The surface this nanobody covers on its target, a clan AA aspartic protease from Alicyclobacillus sp. SO9, is a patchwork of loops and short strands beside a small helix. It mixes exposed nonpolar side chains, acidic groups and open stretches of backbone.

Target sequence: MKIDPIDGLLFVTMTLTFRGKSRTIDQLVLDTGASHSVISMDAVDDIGIYGEIDDEIVVMHGIGGVERSIRKKIDSVEFGTFKVSEVNLDFANFDAHFGINGLLGADLLTAGRFVIDLDAMELYQK

Starting nanobody (VHH) sequence: QVQLVESGGGSAQPGGSLRLSCAVSGSLGALFVLGWFRQAPGKQRELVARIASLGGTINYADSVKGRFTISRDNGWNTVYLQSNSLKPEDSAVYYCNVEQLSLGTYTFEDYWGQGTQVTVSS

The two are predicted to dock like this:
């Protein structure tokens, strides 16, 4: 798949399917320094991904305070030629003013055995 | 660390103009938002305007749209607020702010200046 370099960040896309509904998410930052992928809840609220009372909460710490994400079991995740079913993903409230819809992290990159080709600006499976 | 110092506050007549400046020093990350907030006595601090590092997206509070303009220099060393058509209700302490998101760890950082007073005669 193509990597879109903008302002020193690397952007990719992903398609999620949850309870039979699909959404393609753009403006995901490719981040090998992130151990877990995190998706903005605002990017997926139209397919019914939002906080529910029985959700697992994942807590993150920062200088400005404590950030929380929810963990959901997703029907499928796809990007490039990679597709995985019944996978847990984390969802957080990324303030829209940063201009990103989430992070594609090492959890999915290693699961798909991806190569990040910065010469071709491509993300592909080995 | 990031340090913010506001200047350009003062007194104005209704319909007048002031240009606020924020000197930004220290290390900014790749993903940040610079903005102006204000707080009048007895009120909560409110957003006035902000500009994002990614794509240069600008947002204004409804109360200042068409009257105030946020801008910055190329290096993000100075952020400006051009405040035109001033009204008595614009009287407040104006604060410069940076919000940063450190990727990888989801670390959120929030920095504030000391503020500069704007007073518009009633």

Numbering runs sequentially along each chain, without an antibody numbering scheme. At the start, the binder's CDR1 and CDR2 gather around the target's H97 and F98 and the nearby D7 and L9, while CDR3 reaches across to the target's D31 and its M60 to G64 stretch. All structures and outcomes here are computed predictions about the interface, not measurements. Each candidate makes one or more swaps in the baseline, the best binder so far, and is compared with it.

We begin in CDR3 with T107V, where the threonine rests against the target's G62. Here is what the swap is predicted to do: it leaves affinity about the same. Valine touches G62 and also the target's I63, but the binder's E109 loses its contact with I63, so the changes may cancel. The baseline stays.

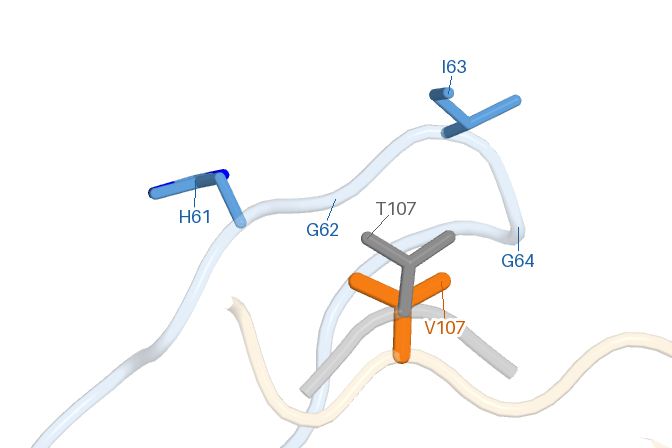
T107V near the target's H61 to G64, with the old side chain gray, the new one orange and target residues blue. Each close-up shows one of several predicted models, with close polar atoms joined by dashes; only those that persist from model to model count as bonds in the text.

D110N removes the charge from a CDR3 residue with no steady target contact. The predicted effect on binding is roughly neutral. Asparagine grazes the target's G64, and the binder's R50 gains a salt bridge to the target's D95, but this is not enough to replace the baseline.

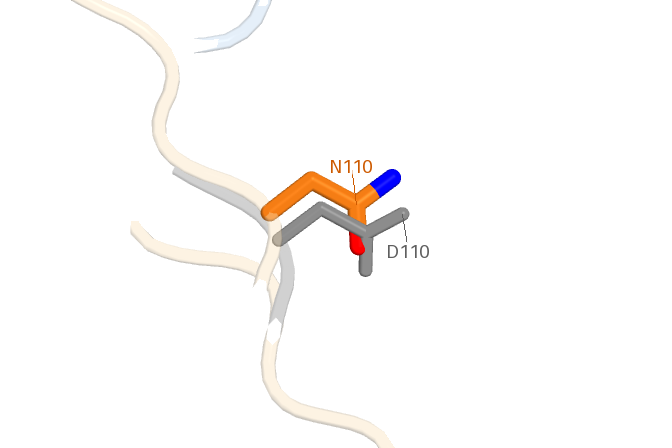
D110N, with no target residue close enough to be drawn.

N59H/Y106P/E109D spans two loops. In CDR2, N59 brushes the target's H97; in CDR3, Y106 lies against the target's V38, M60 and L103, and E109 against its I63. In this variant, the binder's modelled hold is stronger.

H59 has no steady contact, and P106 keeps only the target's L103. The shorter D109 still touches I63 and now hydrogen-bonds to its backbone. The binder's T107 leaves the target's G62, but its L103 gains the target's V29 and D31, and its G104 forms a backbone hydrogen bond with the target's A34. CDR3 seems to settle into a better fit, though no one swap can take the credit. All three enter the baseline.

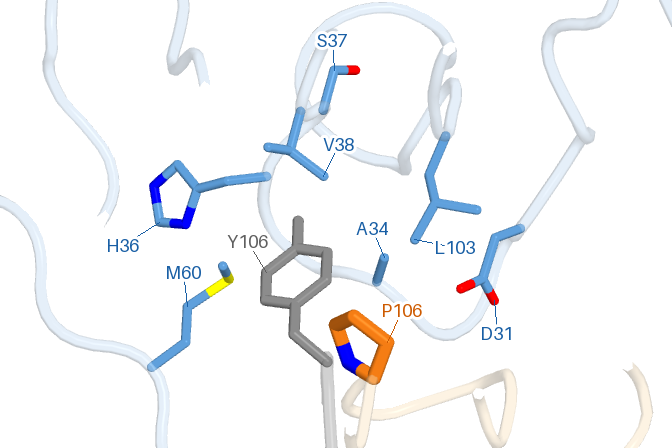
Y106P, with the target's D31, A34, V38, M60 and L103.

Consider L31S/E99S/G104P. In CDR1, L31 nestles against the target's L9, F98 and I100. In CDR3, E99 sits near the target's like-charged D95, and G104 hydrogen-bonds through its backbone to the target's D31 and A34. Together the swaps sharply lower predicted affinity, and no reliable binding arrangement emerges. Serine gives up nonpolar surface at 31, and proline lacks a backbone NH to donate at 104. Either could be responsible, and the set is dropped.

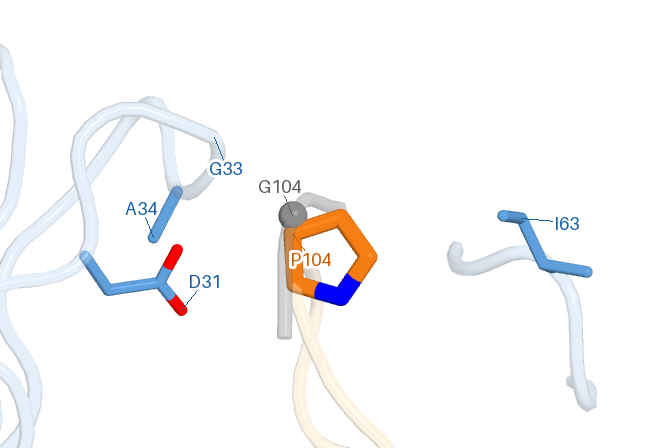
G104P, with the target's D31, G33, A34 and I63.

F32P changes a CDR1 residue that only skims the target's F98. The computed verdict is strongly unfavorable, and the binder cannot be placed with confidence. So light a contact hardly explains this; more likely, proline distorts the loop or removes support that phenylalanine gives it. F32 stays.

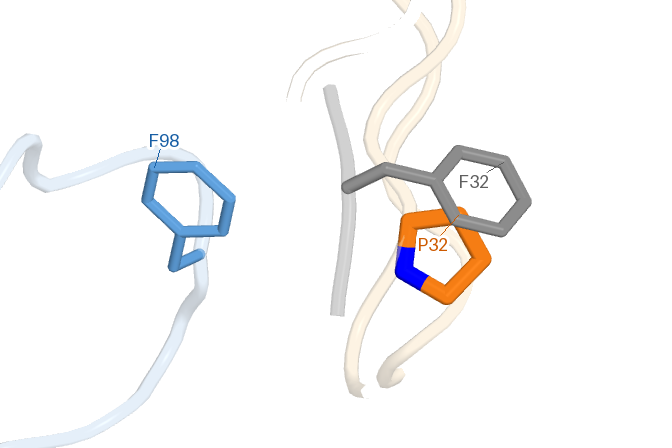
F32P beside the target's F98.

Next door, V33G strips away a side chain that presses on the target's H97 and F98. The binder's predicted grip is far weaker, with no dependable pose. Glycine offers those rings almost nothing to lean on and may also loosen the backbone. V33 stays.

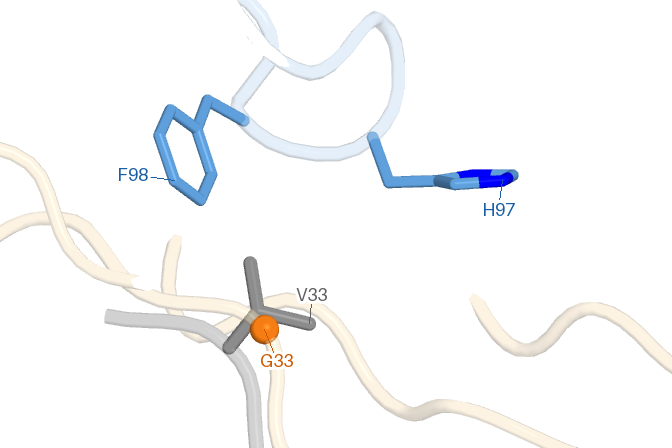
V33G, with the target's H97 and F98.

In L31D/D109E/Y111G, L31 starts against the target's L9, F98 and I100, while D109 and Y111 both touch the target's I63, D109 also bonding to its backbone. Predicted affinity falls steeply, and the complex is left uncertain. A charge among nonpolar groups, a longer acid at 109 and a missing aromatic ring are all plausible costs that we cannot separate. The baseline stands.

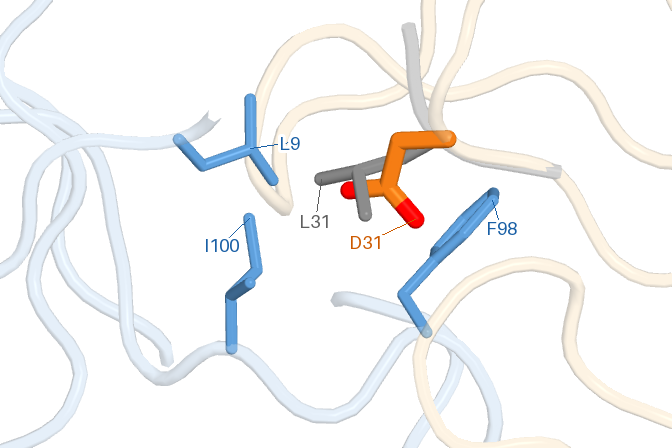
L31D, with the variant laid onto the earlier design's pose beside the target's L9, F98 and I100.

Q100R/L101P/D109E lies entirely in CDR3. Q100 grazes the target's F98, L101 rests firmly on it, and D109 contacts the target's I63 and its backbone. For predicted binding, the call is heavily unfavorable, and no trustworthy pose appears. Proline may both remove leucine's packing and bend the loop, although the other swaps could contribute. None is kept.

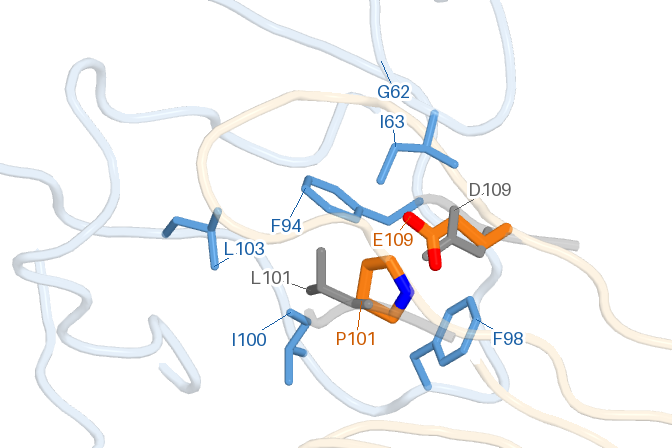
L101P and D109E, with the target's G62, I63, F94, F98, I100 and L103.

H59N restores the original residue where histidine has no steady partner. The modelled hold is essentially unchanged. Asparagine again brushes the target's H97, and the binder's F108 picks up the target's E67. This suggests that the earlier triple swap owes its gain mainly to its CDR3 changes. The baseline keeps H59.

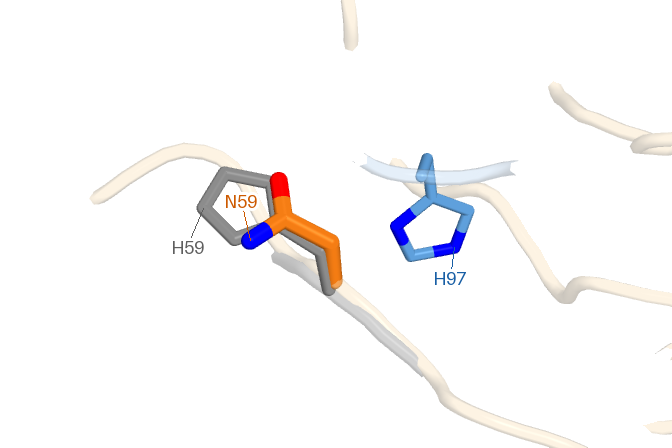
H59N near the target's H97.

Now take A52P/L103F/F108L. In CDR2, A52 lightly touches the target's H97. In CDR3, L103 meets the target's V29 and D31, while F108 lies on the target's F94 and shares a backbone hydrogen bond with its I63. These swaps greatly reduce predicted affinity, leaving no credible docking arrangement. The CDR3 positions stay nonpolar but change shape, which may spoil their fit, or proline may disturb CDR2. The set is discarded.

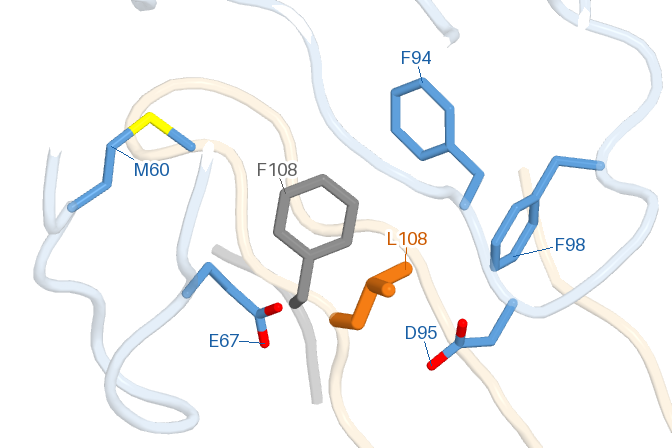
F108L, with the target's M60, E67, F94, D95 and F98.

L54M alters a CDR2 leucine that contacts the target's D7, F11 and G99. The prediction for binding is unfavorable. Methionine keeps F11 and G99 but loses D7, so its flexible, unbranched chain probably fills this spot less well. L54 remains.

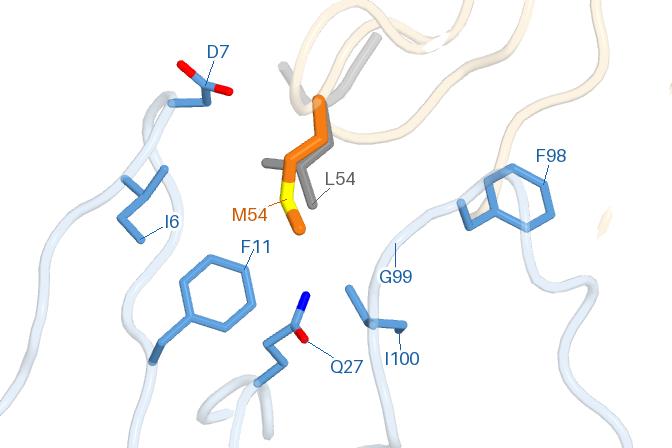
L54M, with the target's D7, F11, G99 and their neighbours.

L31Y, made alone, replaces the leucine lying against the target's L9, F98 and I100. The binder's computed hold is much weaker, and its position becomes uncertain. Tyrosine is probably too bulky here. Together with the serine and aspartate candidates, this hints at a site suited to a modest nonpolar side chain. The baseline is unchanged.

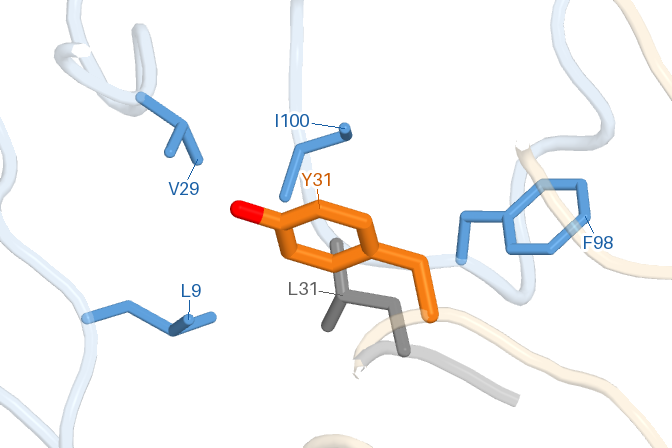
L31Y, with the target's L9, V29, F98 and I100.

E99H changes the CDR3 glutamate that sits close to the target's acidic D95. This swap raises predicted affinity. Histidine packs against both D95 and the target's F98. It likely relieves the repulsion between negative charges while supplying a ring that suits the aromatic neighbour. H99 joins the baseline.

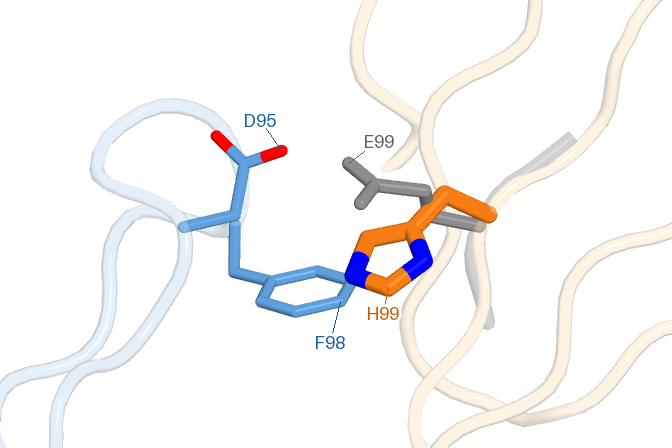
E99H, with the target's D95 and F98.

L101A shortens a CDR3 side chain that now lies against the target's F94 and F98. The computed effect is strongly unfavorable. Alanine retains F98 but loses F94, and the loop's contacts shift. The binder's P106 gains the target's V38, M60 and F94, but its L103 leaves the target's D31, its G104 loses the bond to A34, and its F108 leaves M60. Leucine appears to anchor the whole loop, and it stays.

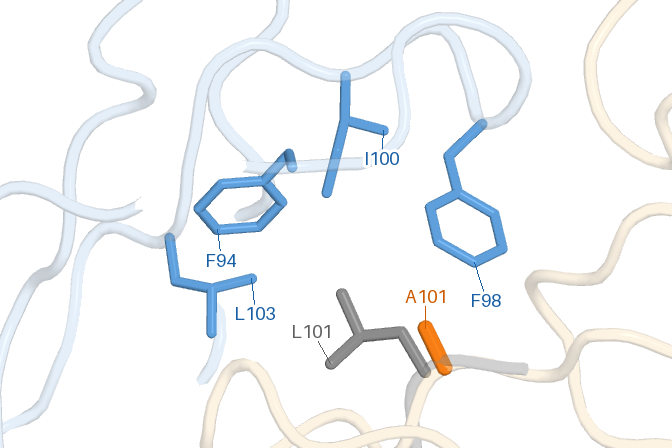
L101A, with the target's F94, F98, I100 and L103.

D110N returns on the present baseline, where the aspartate just skims the target's I63 and G64. This time the predicted hold is stronger. Asparagine itself only grazes I63, but the binder's H99 gains a hydrogen bond to the target's D95, while its L31 loses the target's F98. The benefit may be indirect, through loop positioning or less negative charge facing an acidic surface. Notice that the same swap can fare differently once its neighbours change. N110 is carried forward.

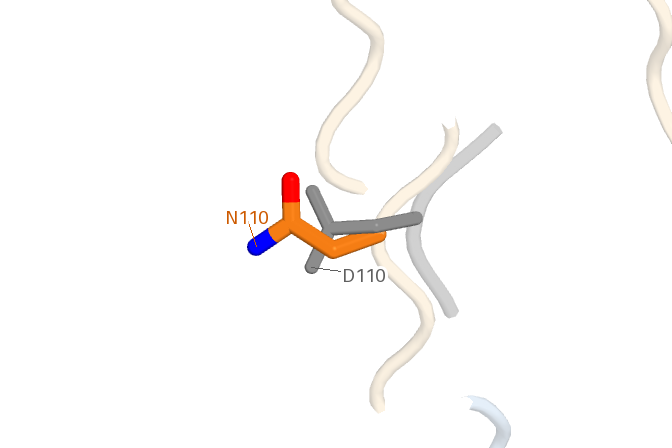
D110N, with no target residue near enough to appear.

L31V trims the CDR1 leucine, which currently contacts the target's L9 and I100. Predicted affinity goes up. Valine touches the target's F98 instead, and the binder's L101 and L103 both gain contact with the target's L103. A smaller side chain that stays nonpolar may let CDR3 seat more closely, a reading consistent with the tyrosine, serine and aspartate candidates. V31 enters the baseline.

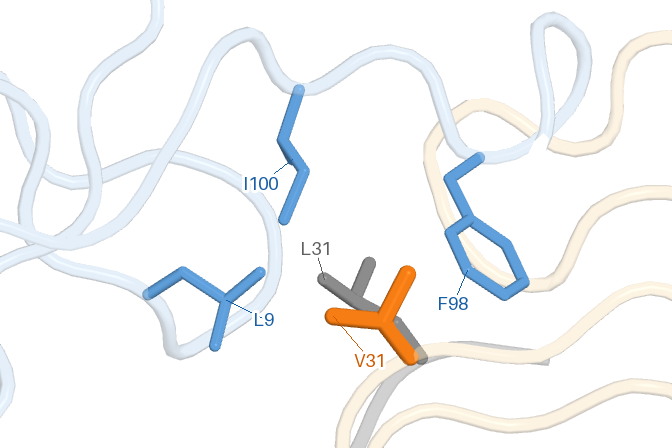
L31V, with the target's L9, F98 and I100.

H99K replaces the histidine that hydrogen-bonds to the target's D95 and packs against D95 and F98. The modelled effect on binding is unfavorable. Lysine touches D95 and forms a salt bridge with it, but loses F98. Opposite charge apparently does not make up for a ring that serves both partners. H99 is retained.

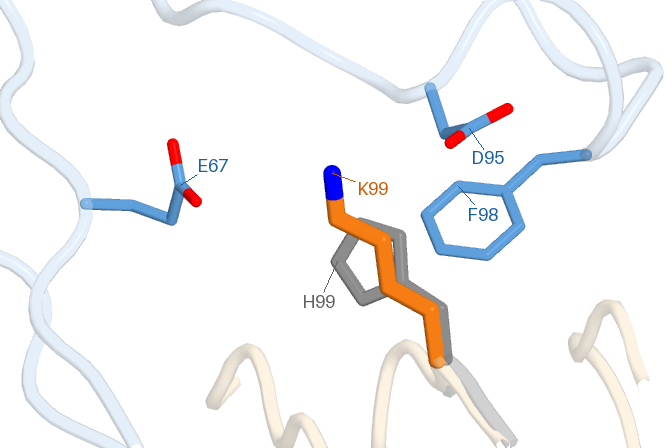
H99K, with the target's E67, D95 and F98.

In G55R/S102R/T105V, G55 of CDR2 starts with a backbone hydrogen bond to the target's D7. In CDR3, S102 has no steady contact and T105 brushes the target's G33. The binder's predicted hold on the target is stronger.

R55 keeps the D7 bond, lies along the target's I6 and hydrogen-bonds to the backbone of its G99. R102 and V105 only graze the target's I63 and A34, respectively. The binder's L54 leaves the target's D7, F11 and G99 for L9, its A30 also reaches L9, and its L101 gains I100. The new contacts point toward R55, and added positive charge may suit this acidic surface, but no swap is isolated. All three are kept.

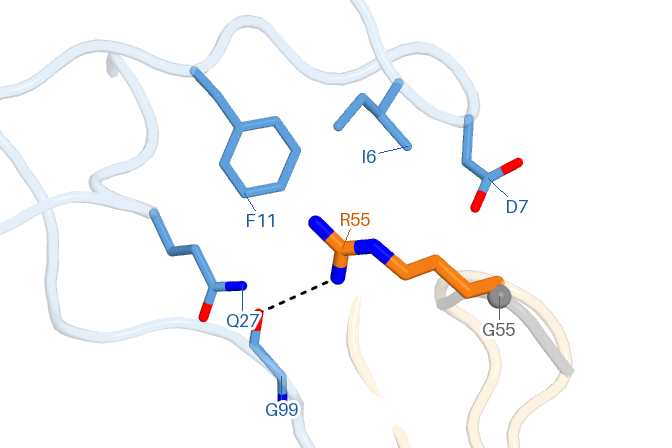
G55R, with the target's I6, D7, F11, Q27 and G99.

This is the best design overall, carrying L31V/G55R/N59H/E99H/S102R/T105V/Y106P/E109D/D110N. Its predicted binding is far better than that of the starting nanobody, and its interface is modelled with confidence.

Final sequence: QVQLVESGGGSAQPGGSLRLSCAVSGSLGAVFVLGWFRQAPGKQRELVARIASLRGTIHYADSVKGRFTISRDNGWNTVYLQSNSLKPEDSAVYYCNVHQLRLGVPTFDNYWGQGTQVTVSS

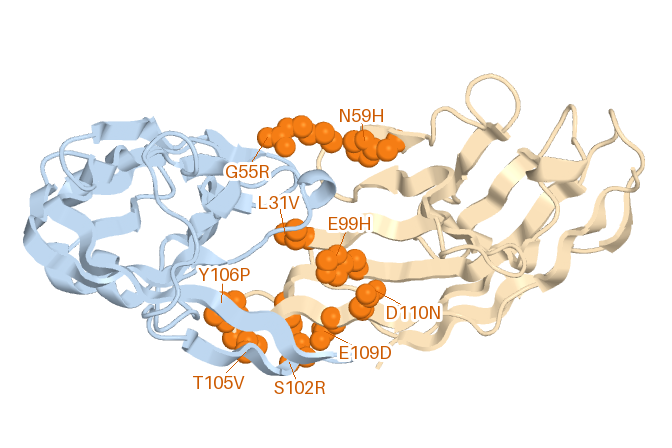
The whole final complex, with the target pale blue, the binder pale orange and side chains that differ from the start as orange spheres.

What does this target want? The predictions favor well-fitted nonpolar packing around its F98. On the binder, that means compact valines at 31 and 33, a leucine at 101 that also reaches the target's F94, I100 and L103, and the aromatic F108 alongside. At the target's D95, they favor histidine at binder position 99 over glutamate or lysine, with the binder's R50 supplying a salt bridge and a hydrogen bond to the target's H97.

Around this core, the favored design uses backbone hydrogen bonds. Binder residues T107, D109 and N110 engage the target's H61 to I63, G104 meets its D31, and R55 meets its D7 and G99. Leucine is preferred to methionine at binder position 54, and neutral asparagine at 110 helps in the later baseline, although the support for R55 and D109 comes only from combined swaps.

The predictions argue against bulk at binder position 31, an acid at 99, and shrinking 33 or 101. Polar residues at 31 are suspect too, though tried only alongside other swaps. Proline calls for care: it is accommodated at 106, but is strongly disfavored at 32 and appears in poorly faring combinations at 52, 101 and 104.